Designing a minibinder for a Mycoplasmopsis pullorum Panacea domain protein

The starting design is a helical minibinder of 94 residues, set against the antitoxin SocA-like Panacea domain-containing protein of Mycoplasmopsis pullorum.

Target sequence: MMTLREVSYSFQDLSIKLYDTKITLKKLSYLTYFYVKSYVLDYDLWPFPVAMKMNVDDFVITKLKSFYGLDNARRFKIKDPIEMKRVYSIFEEYGLWTEEALLEEIRREPWYTKISHLKSTNGLYYHVSKFDIKNALESQSTPEEIVPLYFIDDDEYTY

Starting binder: SLVKYQYNLDESEFRKLKDKVIASGDLDDIKEYAVVLLIKGLENIEGGDFDFDFDNVDYDDFLDEYYDFDEDDLDEDYTLEELFDILFDFAFNN

Binder helices 3, 4 and 6 meet the target loop running from W46 to A51, and helices 3 and 4 also touch target M1. Nearby, acidic binder residues pair with the target's R5, K53 and R75. All structures and binding effects here come from computation, not measurement.

Substitutions are always in the binder. Each candidate is built on the current lead, initially the starting design, and compared with it.

1. Problem: I45 in helix 3 rests on target M1 and P47, and I86 in helix 6 on target P49, V50, A51 and T62. Do I45→V and I86→Q make a better predicted binder? Solution: No, a far poorer one. No reliable pose emerges. Shortening one side chain and making the other polar probably weakens hydrophobic packing, though their effects cannot be separated.

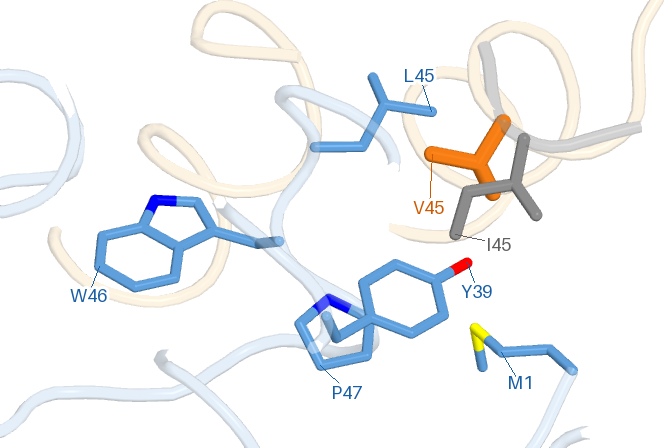
I45→V overlaid on the earlier pose near target M1 and P47, with the old side chain gray, the new one orange and target residues blue. Here and below, any dashes link polar atoms that lie close in one sampled model; a bond that most other predictions lack is treated as absent in the text.

2. Problem: L42 in helix 3 touches target M1, while L83 in helix 6 has no lasting target contact. Do L42→I and L83→F gain or lose predicted affinity? Solution: They gain, and the candidate becomes the current lead. I42 keeps M1 and F83 stays off the target. Binder N93 now meets target D44, L45 and K130, suggesting that altered internal packing seats the tail better.

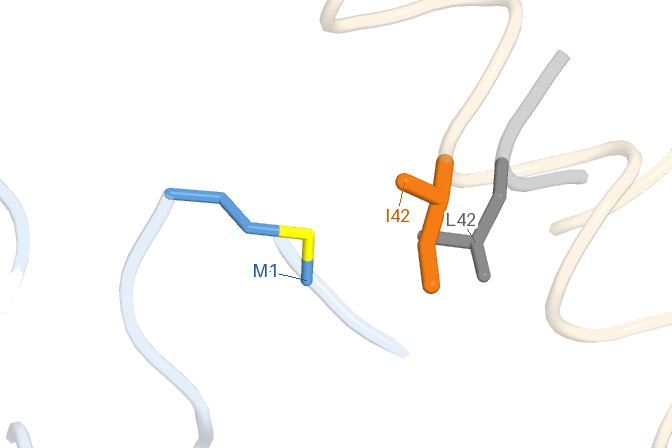
L42→I beside target M1.

3. Problem: Loop residue D68 forms a salt bridge with target R5 and a backbone hydrogen bond to target K63; L87 lies against target P49. How does predicted affinity change with D68→E and L87→A? Solution: It falls sharply. E68 keeps both bonds, but A87 leaves P49 and binder N93 loses its new contacts. Alanine's short reach is a plausible cause, although glutamate may contribute.

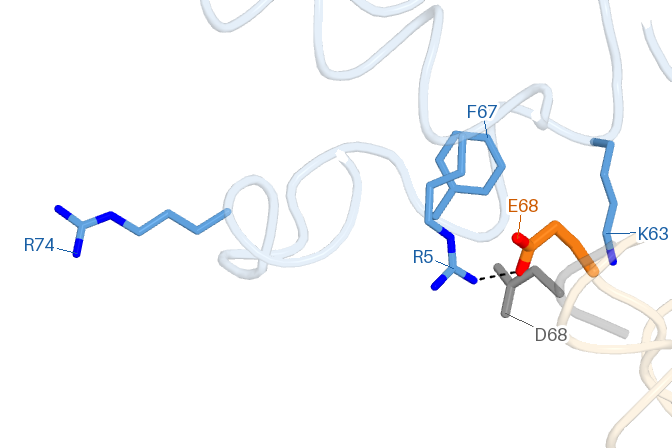
D68→E among target R5, K63, F67 and R74.

4. Problem: Y67 in helix 4 lies against target P49 and K63, and D68 pairs with target R5. Are Y67→W and D68→W predicted to enhance affinity, reduce it or be neutral? Solution: They reduce it. W67 keeps its partners, while W68 adds target S66 and F67 but cannot form the salt bridge. The extra bulk may shift the binder, since its N93 also loses contact with target D44.

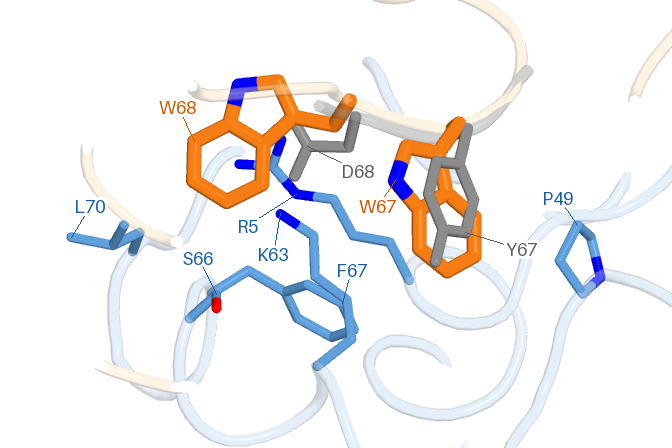
Y67→W and D68→W near target R5, P49, K63 and F67, with the old binder overlaid on the new pose.

5. Problem: Y66 in helix 4 grazes target T3, and loop residue Y78 grazes target T62 and K63. Is the Y66→N, Y78→W version a better predicted binder? Solution: No, it is on par, and the current lead stays. N66 remains marginal and W78 settles on T62. These peripheral positions seem tolerant.

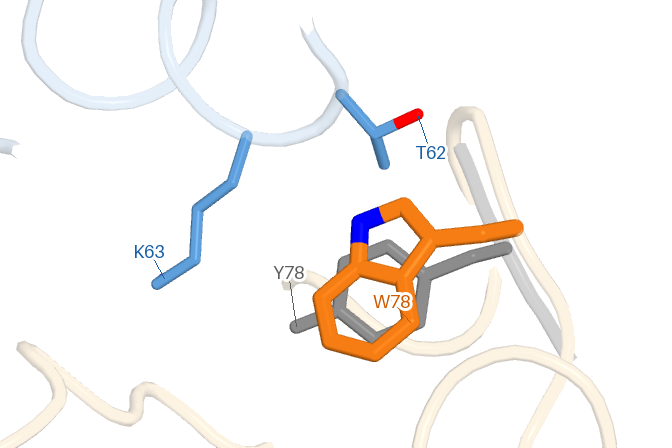
Y78→W beside target T62 and K63.

6. Problem: L38 in helix 3 rests on target P49, and Y66 just reaches target T3. Do L38→R and Y66→F gain or lose predicted affinity? Solution: They lose heavily, leaving no trustworthy pose. Since position 66 has accepted asparagine, the likelier culprit is arginine's charge against the nonpolar proline ring.

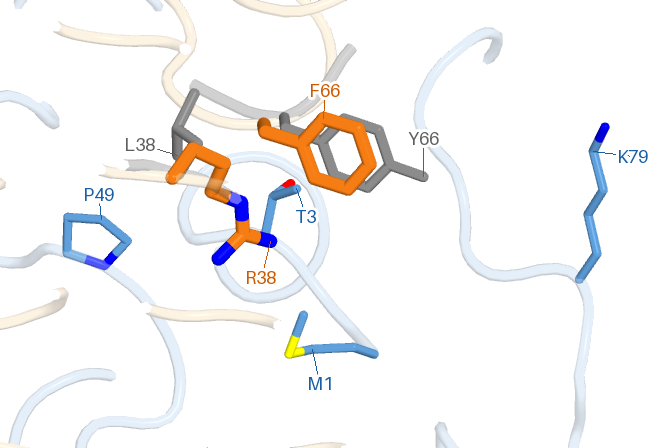
L38→R and Y66→F near target M1, T3, P49 and K79.

7. Problem: Loop residue G48 makes no persistent target contact, and D77 in helix 5 pairs with target K65. What happens to predicted affinity with G48→D and D77→F? Solution: It rises, and both substitutions join the current lead. F77 lies against target K65 and S66, while D48 stays clear. Binder E46 gains a hydrogen bond to the target M1 backbone, and binder D73 pairs with target K63. An aromatic ring may suit lysine's hydrocarbon stem, but D48 could help indirectly.

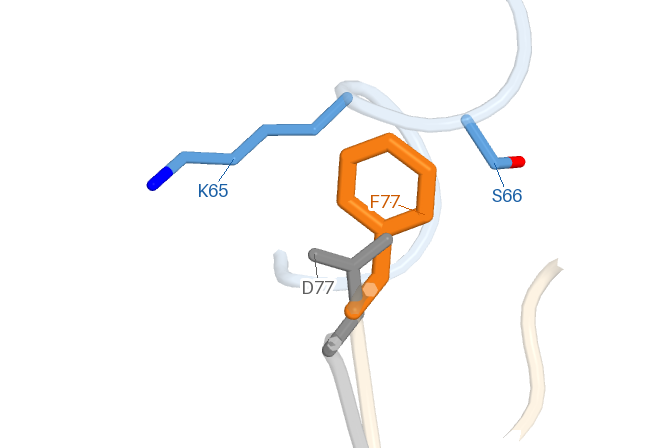
D77→F beside target K65 and S66.

8. Problem: In helix 6, L87 touches target P49, and F90 covers target W46, F48 and P49. How would you classify the predicted effect of L87→W with F90→M? Solution: Strongly affinity-reducing. The complex cannot be placed with confidence. Tryptophan may crowd the proline, while methionine lacks a flat ring for this aromatic patch.

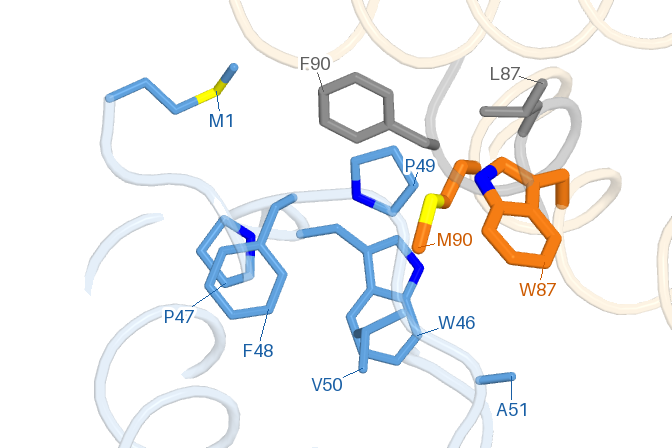
L87→W and F90→M by target W46, F48 and P49.

9. Problem: Neither loop residue D10 nor E43 in helix 3 holds a target contact. Do D10→S and E43→K give a better predicted binder? Solution: No, the designs are level, so neither substitution is kept. Binder D64 gains a salt bridge with target R74, but both new residues remain off the interface, where charge probably matters little.

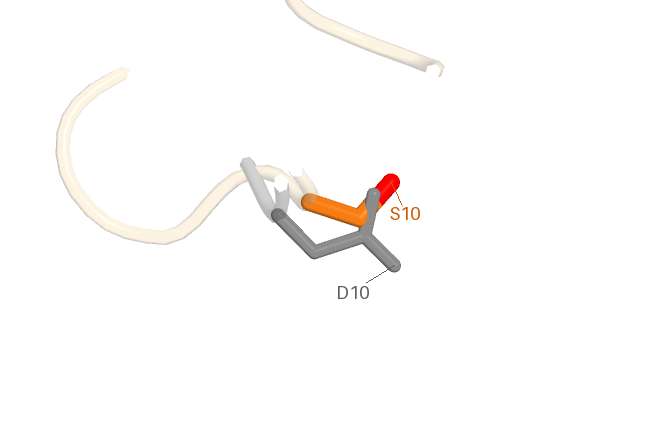
D10→S, with no target residue near enough to draw.

10. Problem: D73 in helix 5 pairs with target K63, and F90 sits on target W46, F48 and P49. Is predicted affinity gained or lost with D73→Q and F90→L? Solution: Much is lost, and the pose becomes uncertain. Removing the ring at 90 is again suspect, although glutamine also gives up the charge facing K63.

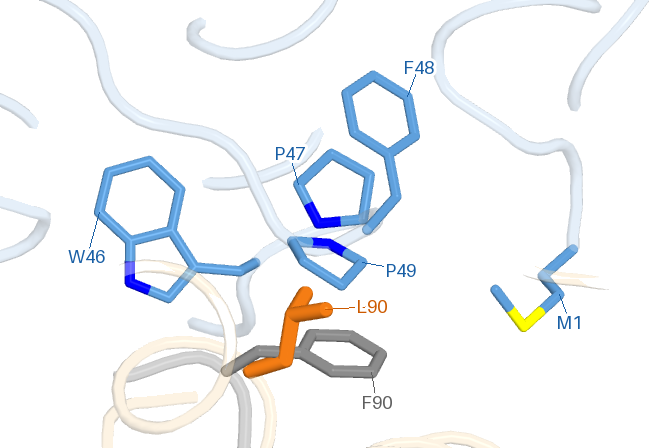
F90→L overlaid on the earlier pose near target W46, F48 and P49.

11. Problem: I42 touches target M1, and E65 in helix 4 brushes target T3 and K77. How does predicted affinity respond to I42→Y and E65→R? Solution: It holds steady, and the current lead stands. Y42 keeps M1. R65 pairs with target E6 but approaches the like-charged target K79, and binder E82 loses its salt bridge with target K53. Gains and losses may cancel.

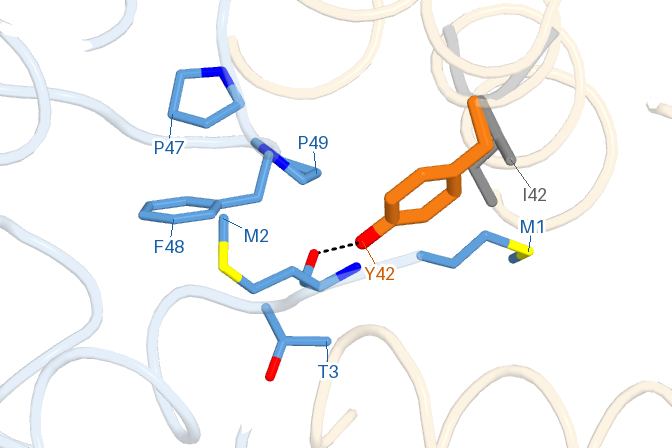
I42→Y near target M1, M2, T3 and P49.

12. Problem: E82 in helix 6 pairs with target K53. In the tail, N93 hydrogen-bonds to the target D44 backbone and touches target L45 and K130. Are E82→W and N93→I enhancing, reducing or neutral for predicted affinity? Solution: Reducing. W82 reaches target A51, T62 and H127, I93 keeps only L45, and binder F77 leaves its partners. The added nonpolar surface apparently fails to repay the lost bonds and packing.

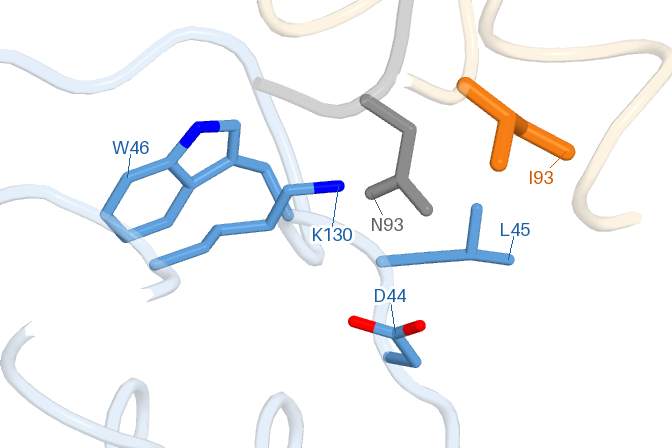
N93→I among target D44, L45, W46 and K130.

13. Problem: I42 rests on target M1, and D89 in helix 6 skims target W46. Is the I42→P, D89→W version a better predicted binder? Solution: No, it is much poorer, with no dependable pose. Proline lacks the backbone NH that a helix needs and probably distorts helix 3; tryptophan may add crowding.

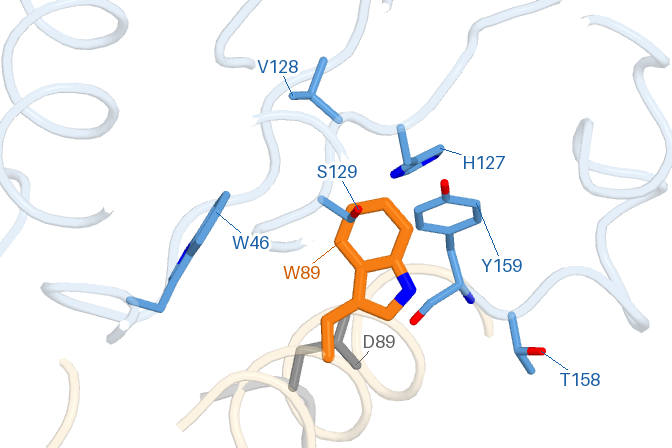
D89→W near target W46, H127 and Y159.

14. Problem: In helix 3, L38 touches target P49 and E46 hydrogen-bonds to the target M1 backbone. Do L38→Q and E46→D gain or lose predicted affinity? Solution: They lose a great deal. Q38 hardly reaches P49, the shorter D46 lets go of M1, and binder N93 loses its contacts. As with arginine, a polar residue at 38 seems ill suited to the proline.

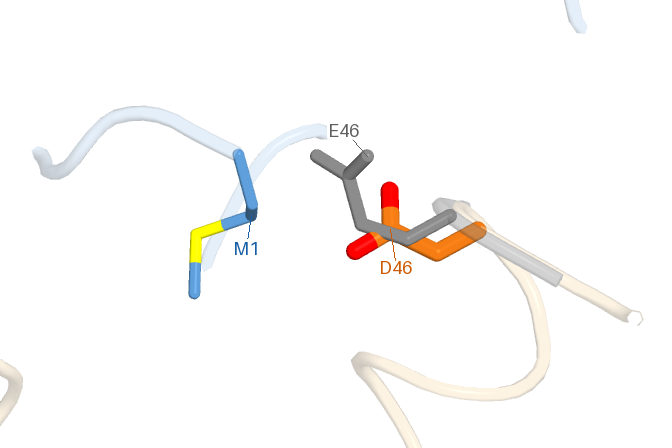
E46→D beside target M1.

15. Problem: D68 pairs with target R5, and E82 with target K53. What change in predicted affinity follows D68→E and E82→D? Solution: It falls. E68 keeps its bonds and adds one to target T3, but D82 loses K53 and binder F77 slips off target S66. Both charges are conserved, so side-chain length is the likely issue.

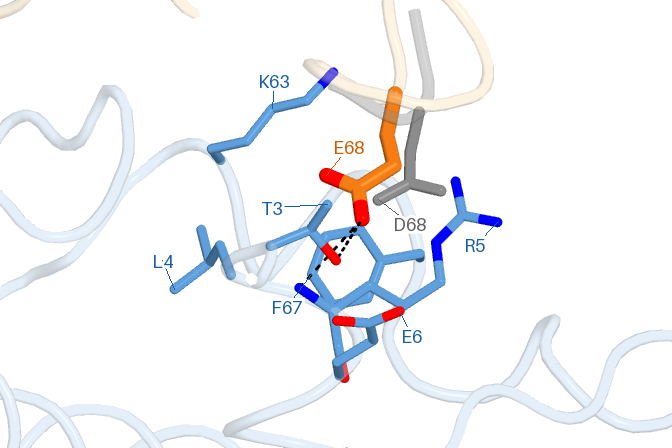
D68→E near target T3, R5, K63 and F67.

16. Problem: D68 bridges to target R5, and the terminal N94 makes a backbone hydrogen bond to target W46. How would you classify the predicted effect of D68→Q with N94→M? Solution: Affinity-neutral, and neither is kept. Q68 still touches R5 and keeps the backbone bond to target K63, while M94 grazes target W46, K130 and F131. The salt bridges to target R5 and K53 both disappear, so neither seems indispensable.

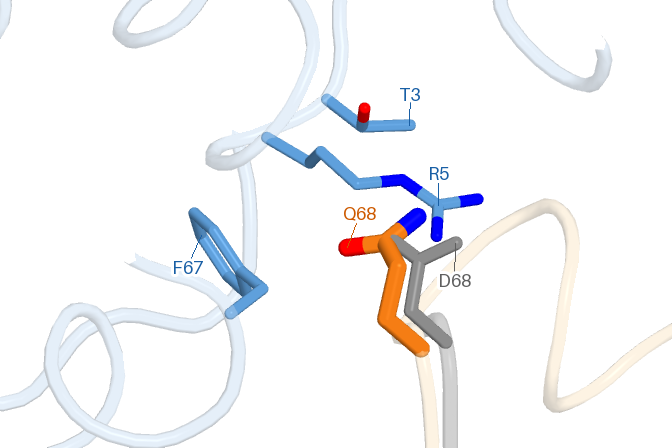
D68→Q near target T3, R5 and F67.

17. Problem: Q6 in helix 1 and F88 in helix 6 have no stable target contacts. Do Q6→M and F88→I make a better predicted binder? Solution: Yes, and this becomes the current lead. Neither new residue engages the target, but binder Y66 now rests on target M1 and binder Y78 on target K63. Improved internal packing is possible, though the contacts do not establish a cause.

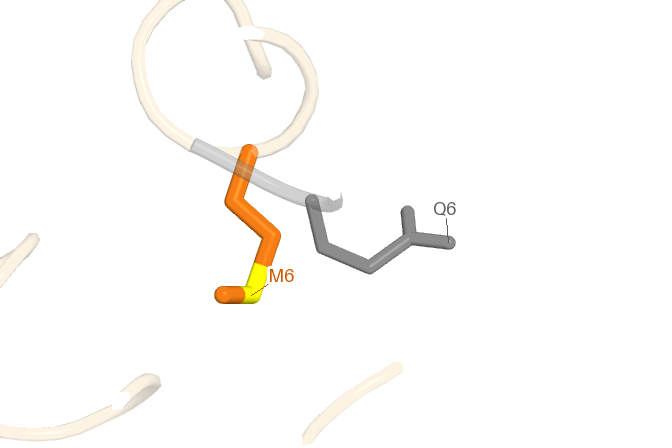
Q6→M, with no target residue within drawing range.

18. Problem: I42 touches target M1, and F90 covers target W46, F48 and P49. Do I42→L and F90→Y gain or lose predicted affinity? Solution: They lose. Both residues keep their partners, although binder E46 loses its bond to M1. Tyrosine's hydroxyl may be awkward to bury, or returning to leucine may undo part of candidate 2's gain.

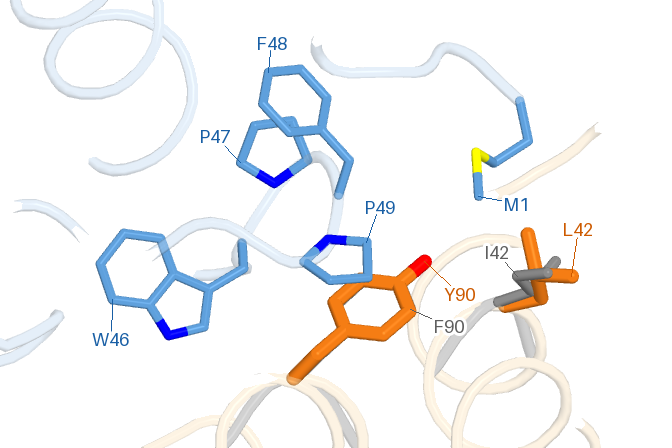
I42→L and F90→Y near target M1, W46, F48 and P49.

The best design overall is candidate 17, carrying Q6→M, L42→I, G48→D, D77→F, L83→F and F88→I. It is predicted to bind far better than the start, with a confidently modelled interface.

Final binder: SLVKYMYNLDESEFRKLKDKVIASGDLDDIKEYAVVLLIKGIENIEGDDFDFDFDNVDYDDFLDEYYDFDEDDLDEFYTLEEFFDILIDFAFNN

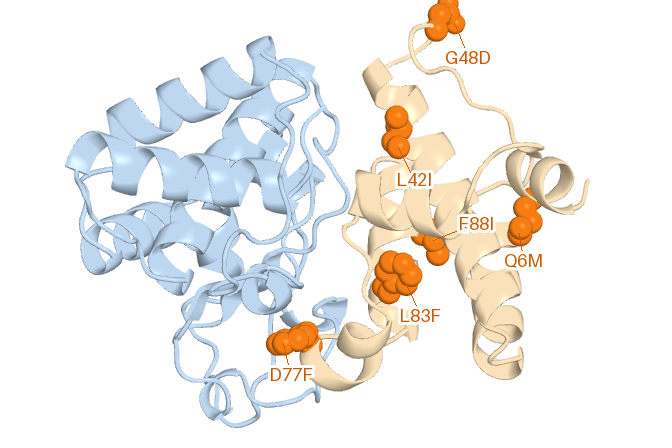
The final complex, with the target pale blue, the binder pale orange and side chains that differ from the start as orange spheres.

The predictions favor a close-fitting hydrophobic surface around target P49 and its loop: binder L38, I45, Y67, I86 and L87, with phenylalanine at 90 against target W46 and F48. Target M1 accepts isoleucine or tyrosine at binder position 42, alongside a backbone hydrogen bond to binder E46.

At the rim, they favor binder F77 against target K65 and S66, and binder N93 bonding to the target D44 backbone. Binder D68, D73 and E82 complement target R5, K63 and K53, although the R5 and K53 salt bridges can be lost without a predicted penalty. Positions away from the interface also deserve attention, since every improvement includes one.

Substitutions come in pairs here, so individual blame remains an inference. Still, the predictions argue against polar residues at 38 or 86, much smaller or larger residues at 87, replacing F90, lengthening D68 to glutamate, and proline within helix 3.